The target is the type IV secretion protein Rhs from Pseudomonadota.

Target sequence: MFAFERRSLTGGEKDLARVVFGREIDLEAVRIQQAPPAPFAAMVPHRRTIVFSMWRAARDFAETAPAERGWFVHELAHVWQARRGVVLAAAKLRALGREAYDYRWEPGKKLGDYNIEQQAEIARHLYLARVGAPDPAAPSRERLEDVWPIRLNV

Starting binder sequence: MTFEDLREFFEKYGNDDKDFPELMKEFAKDFVKVAKKSDDDNPEEFEAFLKKYWKKYAKVFKKLAKEHGEEELANFDYDKFL

Co-folded model of the target and the binder:
């Protein structure tokens, strides 16, 4: 892909997103934007465009290893947060102050008690657990399911 | 020389420059301003911002390549990423 190329999500990427977000994201409206090499791997500057450094972009994240699919889910969590009214530019600036992505699961803690980067990490960890590739450093699937507010109906 | 050779060098040495922390602070400050002037449907100003910062990073990258004796990387036309 060339710098500044934009594309819609692939069918596989939409299916990947549904694993965690169900119908909570307008998947047809999401765009992947490539950027020149940068000190970030990816970011969501507004609401529904995910900007990837060209060295971290994939043609289809659904065809990548679980780790890369997990990081794609992390960025989709920011799209979801923006749909819920989070102003990502301001929140991202606070995260550039090196706020930790690490979080500790605690009984009774709700998703909203975590910062936006921790929420995106919870989404990534839940994705990996649901597809059978759990991150060894993450909370158990049971704990992740307890925190996550989106219920996938049968 | 390949794009992989560039990526490997940049990932290994790109953050070692003493001016990099200040460049990151400038990036963060400008990012907030540009995000307010742009949106998902009007990306042109955000793309110009990314282009501006690539040119600044490319200068740092060329300096590092020269310091490490990597003449091909130092003379590479980094505008080819644009």
């Amino acid at each position: 892909m060339f710098a500044f190329e934009r594309r819609s999500l692939t069918g596989g990427e939409k299916d990947l997103a549904r694993v965690v977000f169900g119908r909570e994201i307008d998947l047809e409206a999401v765009r992947i934007q490539q950027a020149p090499p940068a000190p970030f791997a990816a970011m969501v500057p507004h609401r529904r465009t995910i900007v990837f450094s060209m060295w971290r972009a994939a043609r289809d994240f659904a065809e990548t290893a679980p780790a890369e699919r997990g990081w794609f889910v992390h960025e989709l969590a920011h799209v979801w947060q923006a749909r819920r009214g989070v102003v990502l530019a301001a929140a991202k600036l606070r995260a550039l102050g090196r706020e930790a992505y690490d979080y500790r699961w605690e009984p009774g803690k709700k998703l909203g008690d975590y910062n936006i980067e921790q929420q995106a990490e919870i989404a990534r960890h839940l994705y990996l657990a649901r597809v059978g590739a759990p991150d060894p450093a993450a909370p158990s699937r049971e704990r992740l399911e307890d925190v996550w507010p989106i219920r996938l109906n049968v | 020389m390949t794009f992989e050779d560039l990526r490997e060098f940049f990932e290994k040495y790109g953050n070692d420059d003493k001016d990099f922390p200040e460049l990151m602070k400038e990036f963060a400050k400008d990012f907030v301003k540009v995000a307010k002037k742009s949106d998902d449907d009007n990306p042109e100003e955000f793309e110009a911002f990314l282009k501006k910062y690539w040119k600044k990073y490319a200068k740092v990258f060329k300096k590092l390549a020269k310091e490490h004796g990597e003449e091909e990387l130092a003379n590479f036309d980094y505008d080819k990423f644009l």

Nothing here is measured: every structure and every outcome is a computed prediction.

## Round 1: S38->T

Binder loop residue S38 hydrogen-bonds to target H46 through both backbone and side chain. S38->T — predicted call: better. Threonine keeps these bonds, while binder helix 2 settles differently against target A38, P39 and F40. The added methyl may steady the loop without sacrificing the hydroxyl. This design becomes the incumbent.

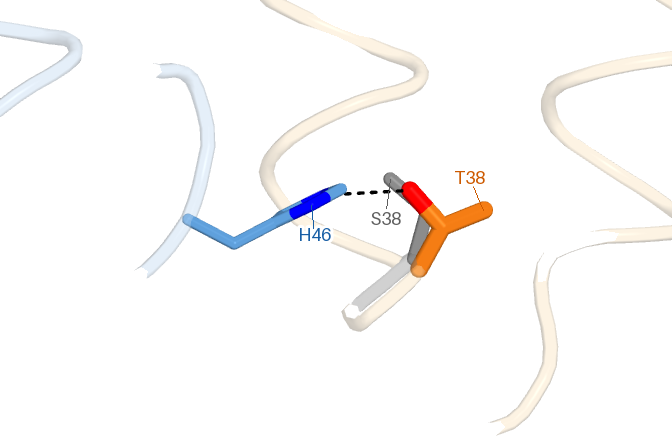
S38->T beside target H46, with the old side chain in gray, the new one in orange and target residues in blue. Each close-up shows one of several predicted models, with close polar atoms joined by dashes; a bond that most other predictions lack is treated as absent in the text.

## Round 2: F3->L

F3, in binder helix 1, rests against target M54 and W55. Compared with the incumbent, the binder carrying F3->L shows essentially no change in predicted affinity. Leucine keeps M54 but lets go of W55, so the ring seems dispensable in this pose. The incumbent keeps F3.

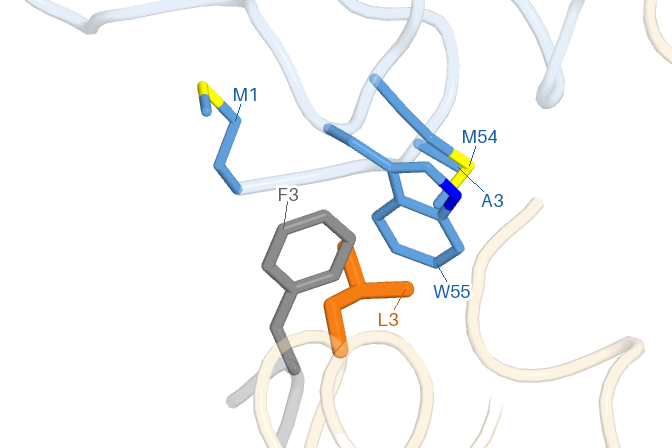
F3->L with target M54 and W55.

## Round 3: Y57->R

Y57, in binder helix 3, lies against target P36 and P37 and hydrogen-bonds to the P37 backbone. Y57->R yields a binder predicted to grip the target less firmly than the incumbent. The pose shifts, and arginine ends up at target A38 and P39 without that bond. A flexible, charged side chain probably suits these prolines less than a flat ring does. Y57 stays.

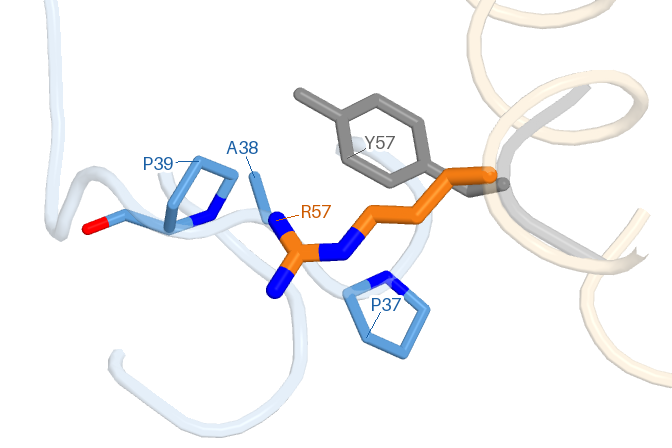
Y57->R with target P37, A38 and P39, the old binder laid onto the new pose.

## Round 4: M24->Q/F27->Y/F46->H/K80->Q

Binder M24 covers target P37, A38 and P39, binder F27 meets target P36 and A38, and binder F46 meets target V51. Binder K80 has no lasting contact. Our model suggests that M24->Q/F27->Y/F46->H/K80->Q hinders recognition of the target.

On the binder, Y27 gains a hydrogen bond to the target's P36 backbone, but Q24 and H46 only graze their old partners, and Q80 stays free. Lost nonpolar contact may outweigh the new bond, though no single replacement can be blamed. The set is dropped.

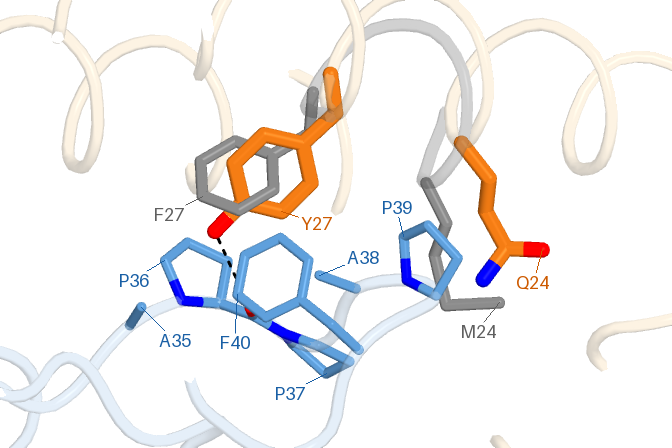
F27->Y and M24->Q along target A35 to F40.

## Round 5: F27->E/Y57->D/F61->K/K80->W

Binder F27 and Y57 line the target's P36 to A38 stretch, binder F61 touches target W55, and binder K80 is unengaged. Under F27->E/Y57->D/F61->K/K80->W, predicted affinity moves sharply downward. The model cannot place this binder reliably, so there are no new contacts to read. Trading interface rings for charges plausibly strips away the nonpolar binding face. The incumbent stands.

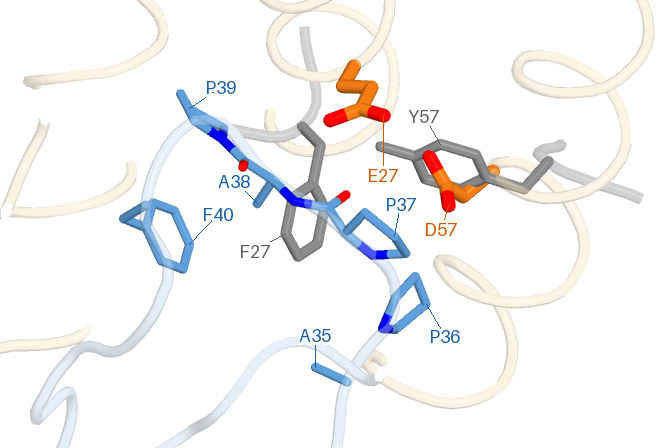
F27->E and Y57->D along target A35 to F40.

## Round 6: T38->H

Binder T38 hydrogen-bonds to target H46 through backbone and side chain. The takeaway for T38->H: predicted binding deteriorates. Histidine keeps the backbone bond and reaches target P45, but the side-chain bond goes, as does the bond from binder A35 to target H46. The ring may be too bulky for this loop. T38 stays.

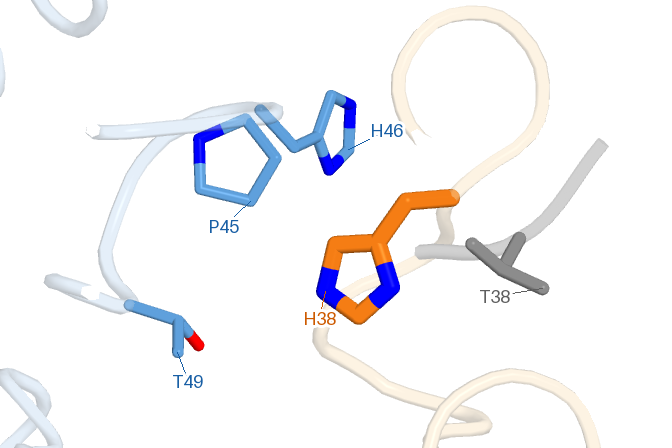
T38->H with target P45, H46 and T49.

## Round 7: D40->H

Binder loop residue D40 hydrogen-bonds to the backbone of target R47, R48 and T49 and to the T49 side chain, while its own backbone bonds to target R6. D40->H — predicted call: much worse. Histidine only brushes the site, and binder A35 and T38 also lose their bonds to target H46. A compact carboxylate can accept bonds from several backbone amides at once, which histidine probably cannot imitate. D40 stays.

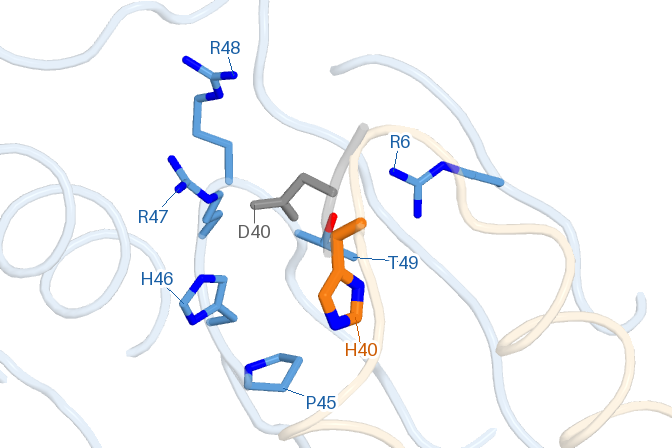
D40->H with target R6 and P45 to T49.

## Round 8: L6->R/R7->S/K80->W/L82->Y

Binder L6 and R7 both lean on target W55, and R7 also bonds to its backbone. Near the binder's end, K80 is free and L82 touches target F4. Against the incumbent, the binder carrying L6->R/R7->S/K80->W/L82->Y shows a large loss of predicted affinity.

The pose shifts. Binder R6 still meets target W55, binder S7 moves to target R56, binder W80 finds target M54, and binder Y82 holds nothing. A disturbed hold on W55 may contribute, but the replacements cannot be separated. None is kept.

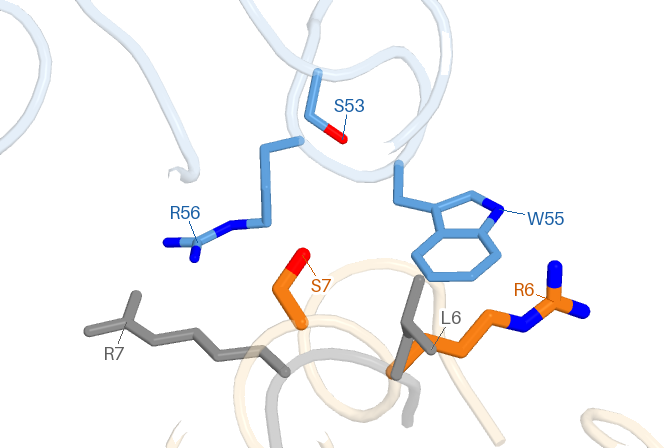
R7->S and L6->R with target S53, W55 and R56, the old binder laid onto the new pose.

## Round 9: F61->Y

F61, in binder helix 3, sits against target W55. F61->Y yields a binder expected to hold the target less firmly than the incumbent. Tyrosine only skims target P37 and W55. Its hydroxyl finds no hydrogen bond on the target and may push the ring out of a nonpolar spot. F61 stays.

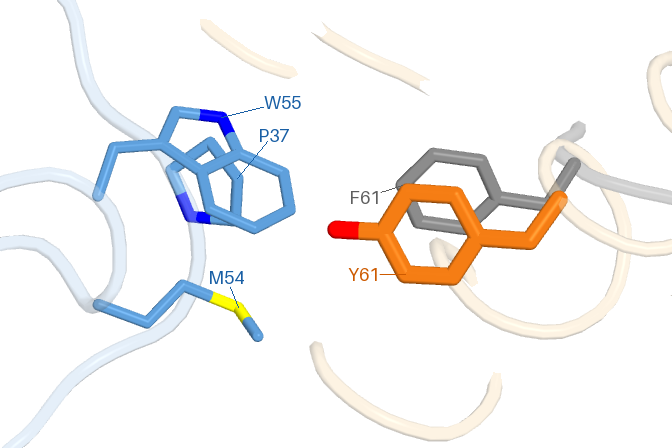
F61->Y with target P37, M54 and W55.

## Round 10: M24->Q/F31->Y/P43->M/W54->Y

Binder M24 covers target P37 to P39, and binder F31 touches target F40, M43, P45 and V51. In binder helix 3, P43 meets target R6, and W54 meets target F4 and M54. Our model suggests that M24->Q/F31->Y/P43->M/W54->Y enhances recognition of the target.

The pose shifts. Binder Y31 hydrogen-bonds to the target's V44 backbone and touches target M43, P45 and K92. Binder M43 reaches target T49, binder Y54 lies on target P36 and P37, and binder Q24 hardly reaches the target. Binder F3 gains a backbone bond to target W55. The gain may come from this reseating as a whole, and the full set enters the incumbent.

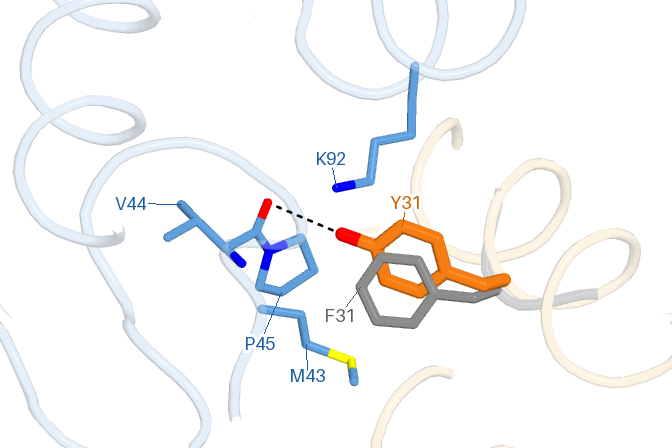
F31->Y with target M43, V44, P45 and K92, the old binder laid onto the new pose.

## Round 11: Q24->M/T38->S/M43->P/Y54->W

Binder Q24 grazes target P39, binder T38 holds target P45 and H46, binder M43 touches target T49, and binder Y54 covers target P36 and P37. Under Q24->M/T38->S/M43->P/Y54->W, which leaves Y31 as the only change from the start, computed affinity moves far downward.

Binder M24, S38 and W54 all find contacts, but binder P43 leaves target T49, and helix 1 loses its hydrogen bonds to target W55. Y31 alone evidently cannot sustain the earlier gains. The incumbent stands.

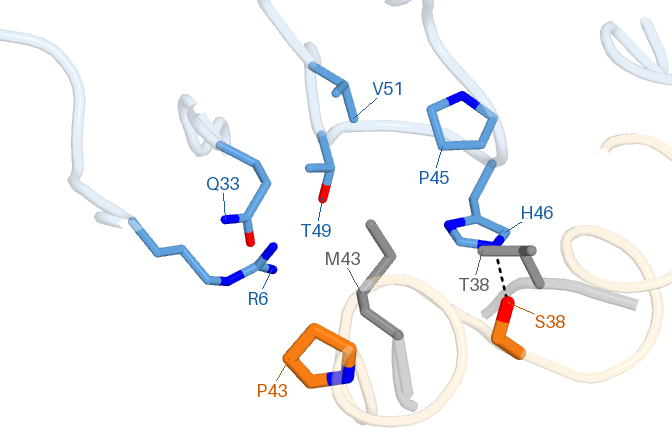
M43->P and T38->S with target R6, Q33, P45, H46, T49 and V51.

## Round 12: Y57->R

In the current pose, binder Y57 rests on target A38 and P39. The takeaway for Y57->R: modelled binding deteriorates. Arginine keeps only P39, and binder F10 and F20 both lose that proline. The ring appears to matter in either pose, perhaps by supporting its aromatic neighbours. Y57 stays.

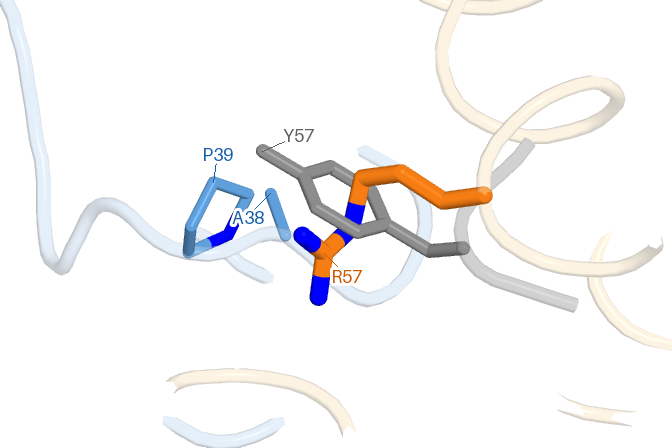
Y57->R with target A38 and P39.

## Round 13: F27->P

F27, in binder helix 2, now contacts target F40 and M43. F27->P — predicted call: much worse. Proline makes no lasting contact, and hydrogen bonds from binder F3 and D40 are lost too. Besides removing a large nonpolar surface, proline lacks the amide hydrogen a helix needs and probably distorts it. F27 stays.

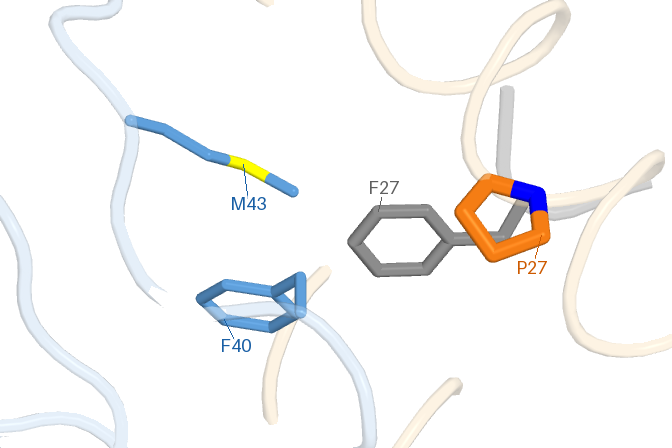
F27->P with target F40 and M43.

## Round 14: V32->T/K36->E/L50->M/F61->K

Binder V32 touches target L93, and binder K36 skims target A89 and L93. Binder L50 meets target F4 and F40, and binder F61 meets target W55. Relative to the incumbent, the binder carrying V32->T/K36->E/L50->M/F61->K shows a steep loss of predicted affinity.

Binder T32 only brushes target A89, and binder M50 touches target F4 and M43. Binder E36 and K61 are detached, and binder F3 loses target M54 and W55. F61->K is a suspect, given round 9, but is not isolated. The set is dropped.

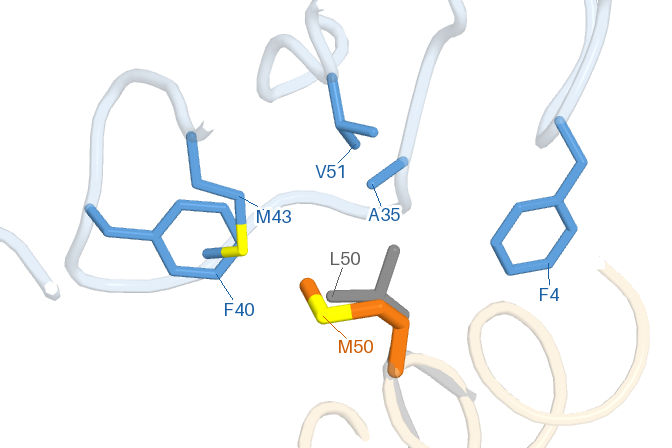
L50->M with target F4, A35, F40, M43 and V51.

## Round 15: D40->L

Binder D40 retains its hydrogen bonds to target R47 through T49 and now forms a salt bridge with target R48. D40->L yields a binder predicted to grip far less firmly than the incumbent. Leucine merely rests against target H46. Its size is close to aspartate's, which points to charge and hydrogen bonding as what this site needs. D40 stays.

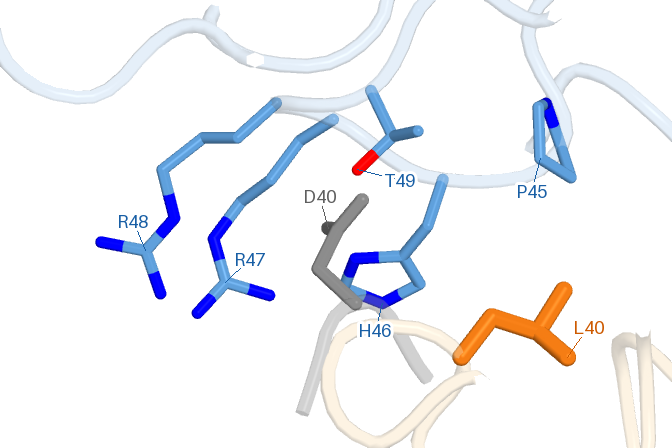
D40->L with target P45 to T49.

## Round 16: F3->L

Binder F3 now touches target P37, M54 and W55, with a backbone bond to W55. Our model suggests that F3->L enhances recognition of the target. Leucine preserves all of this, and binder F81 gains target M54, although binder R7 loses its bond to the target's W55 backbone. The contacts do not fully explain the gain, but the contrast with round 2 suggests that it depends on the pose. L3 joins the incumbent.

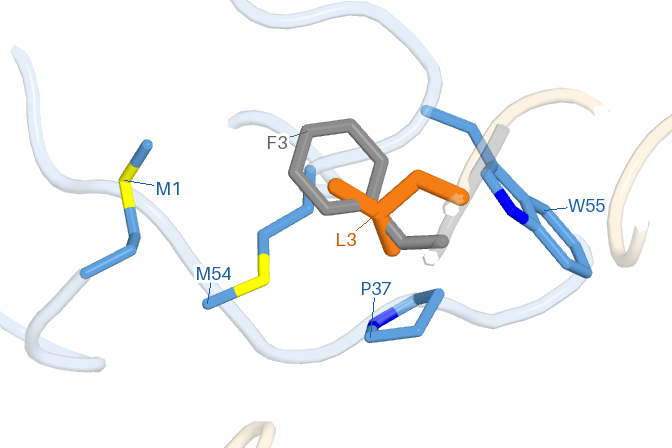
F3->L with target M1, P37, M54 and W55.

## Round 17: Y54->L

Binder Y54 spans target P36 and P37. Under Y54->L, expected affinity moves downward. Leucine reaches only P36, and binder L82 loses that proline while binder F81 picks it up. A broad ring likely covers the proline pair better than a branched chain. Y54 stays.

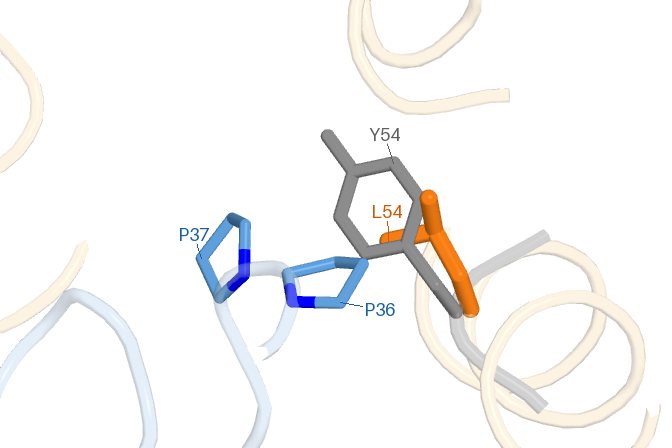
Y54->L with target P36 and P37.

## Round 18: L50->T

L50, in binder helix 3, touches target F4, F40 and M43. The takeaway for L50->T: predicted binding holds about steady. Threonine keeps only F4, while the hydrogen bonding to target H46 passes from binder T38 to D40. That rearrangement may offset the lost contact. The incumbent keeps L50.

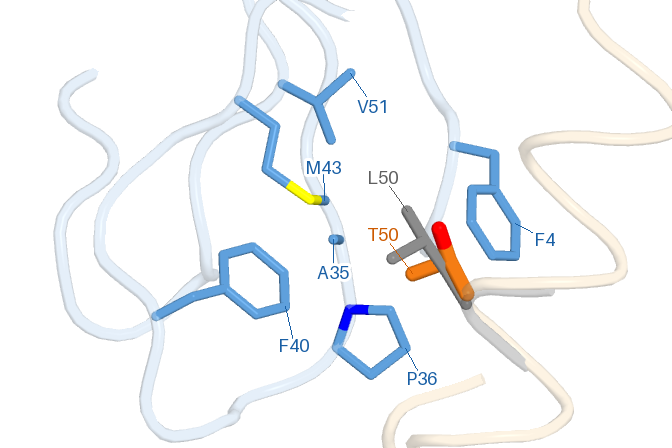
L50->T with target F4, A35, P36, F40, M43 and V51.

## The final design

The best design is the one from round 16. It carries F3->L/M24->Q/F31->Y/S38->T/P43->M/W54->Y, has a confidently modelled interface, and is predicted to bind far better than the start.

Final binder sequence: MTLEDLREFFEKYGNDDKDFPELQKEFAKDYVKVAKKTDDDNMEEFEAFLKKYYKKYAKVFKKLAKEHGEEELANFDYDKFL

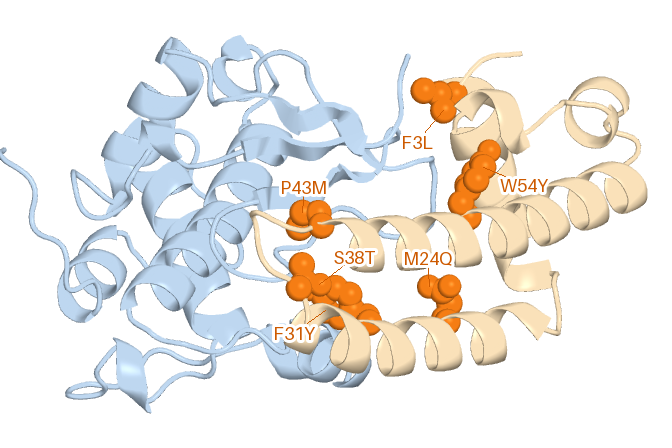
The final complex, with the target in pale blue, the binder in pale orange and side chains that differ from the start as orange spheres.

## What the target wants

The predictions favor a polar anchor beside a broad nonpolar face. The anchor is an aspartate at binder position 40, bonded to the backbone of target R47 through T49 and paired with R48. Nearby, binder position 38 does best with threonine, small enough to fit against target H46.

Along the target's proline-rich stretch from P36 to F40, the predictions favor rings at binder positions 27, 54 and 57. Around target M54 and W55, they favor phenylalanine at binder position 61 and, in the final pose, leucine at position 3. Binder Y31, bonded to the target's V44 backbone, and binder M43 are supported only as part of a combined change. Binder position 50 tolerates a smaller side chain.

The predictions argue against histidine or leucine at the anchor, proline at binder position 27, a bulky ring at 38, an added hydroxyl at 61, and charges in place of the interface rings.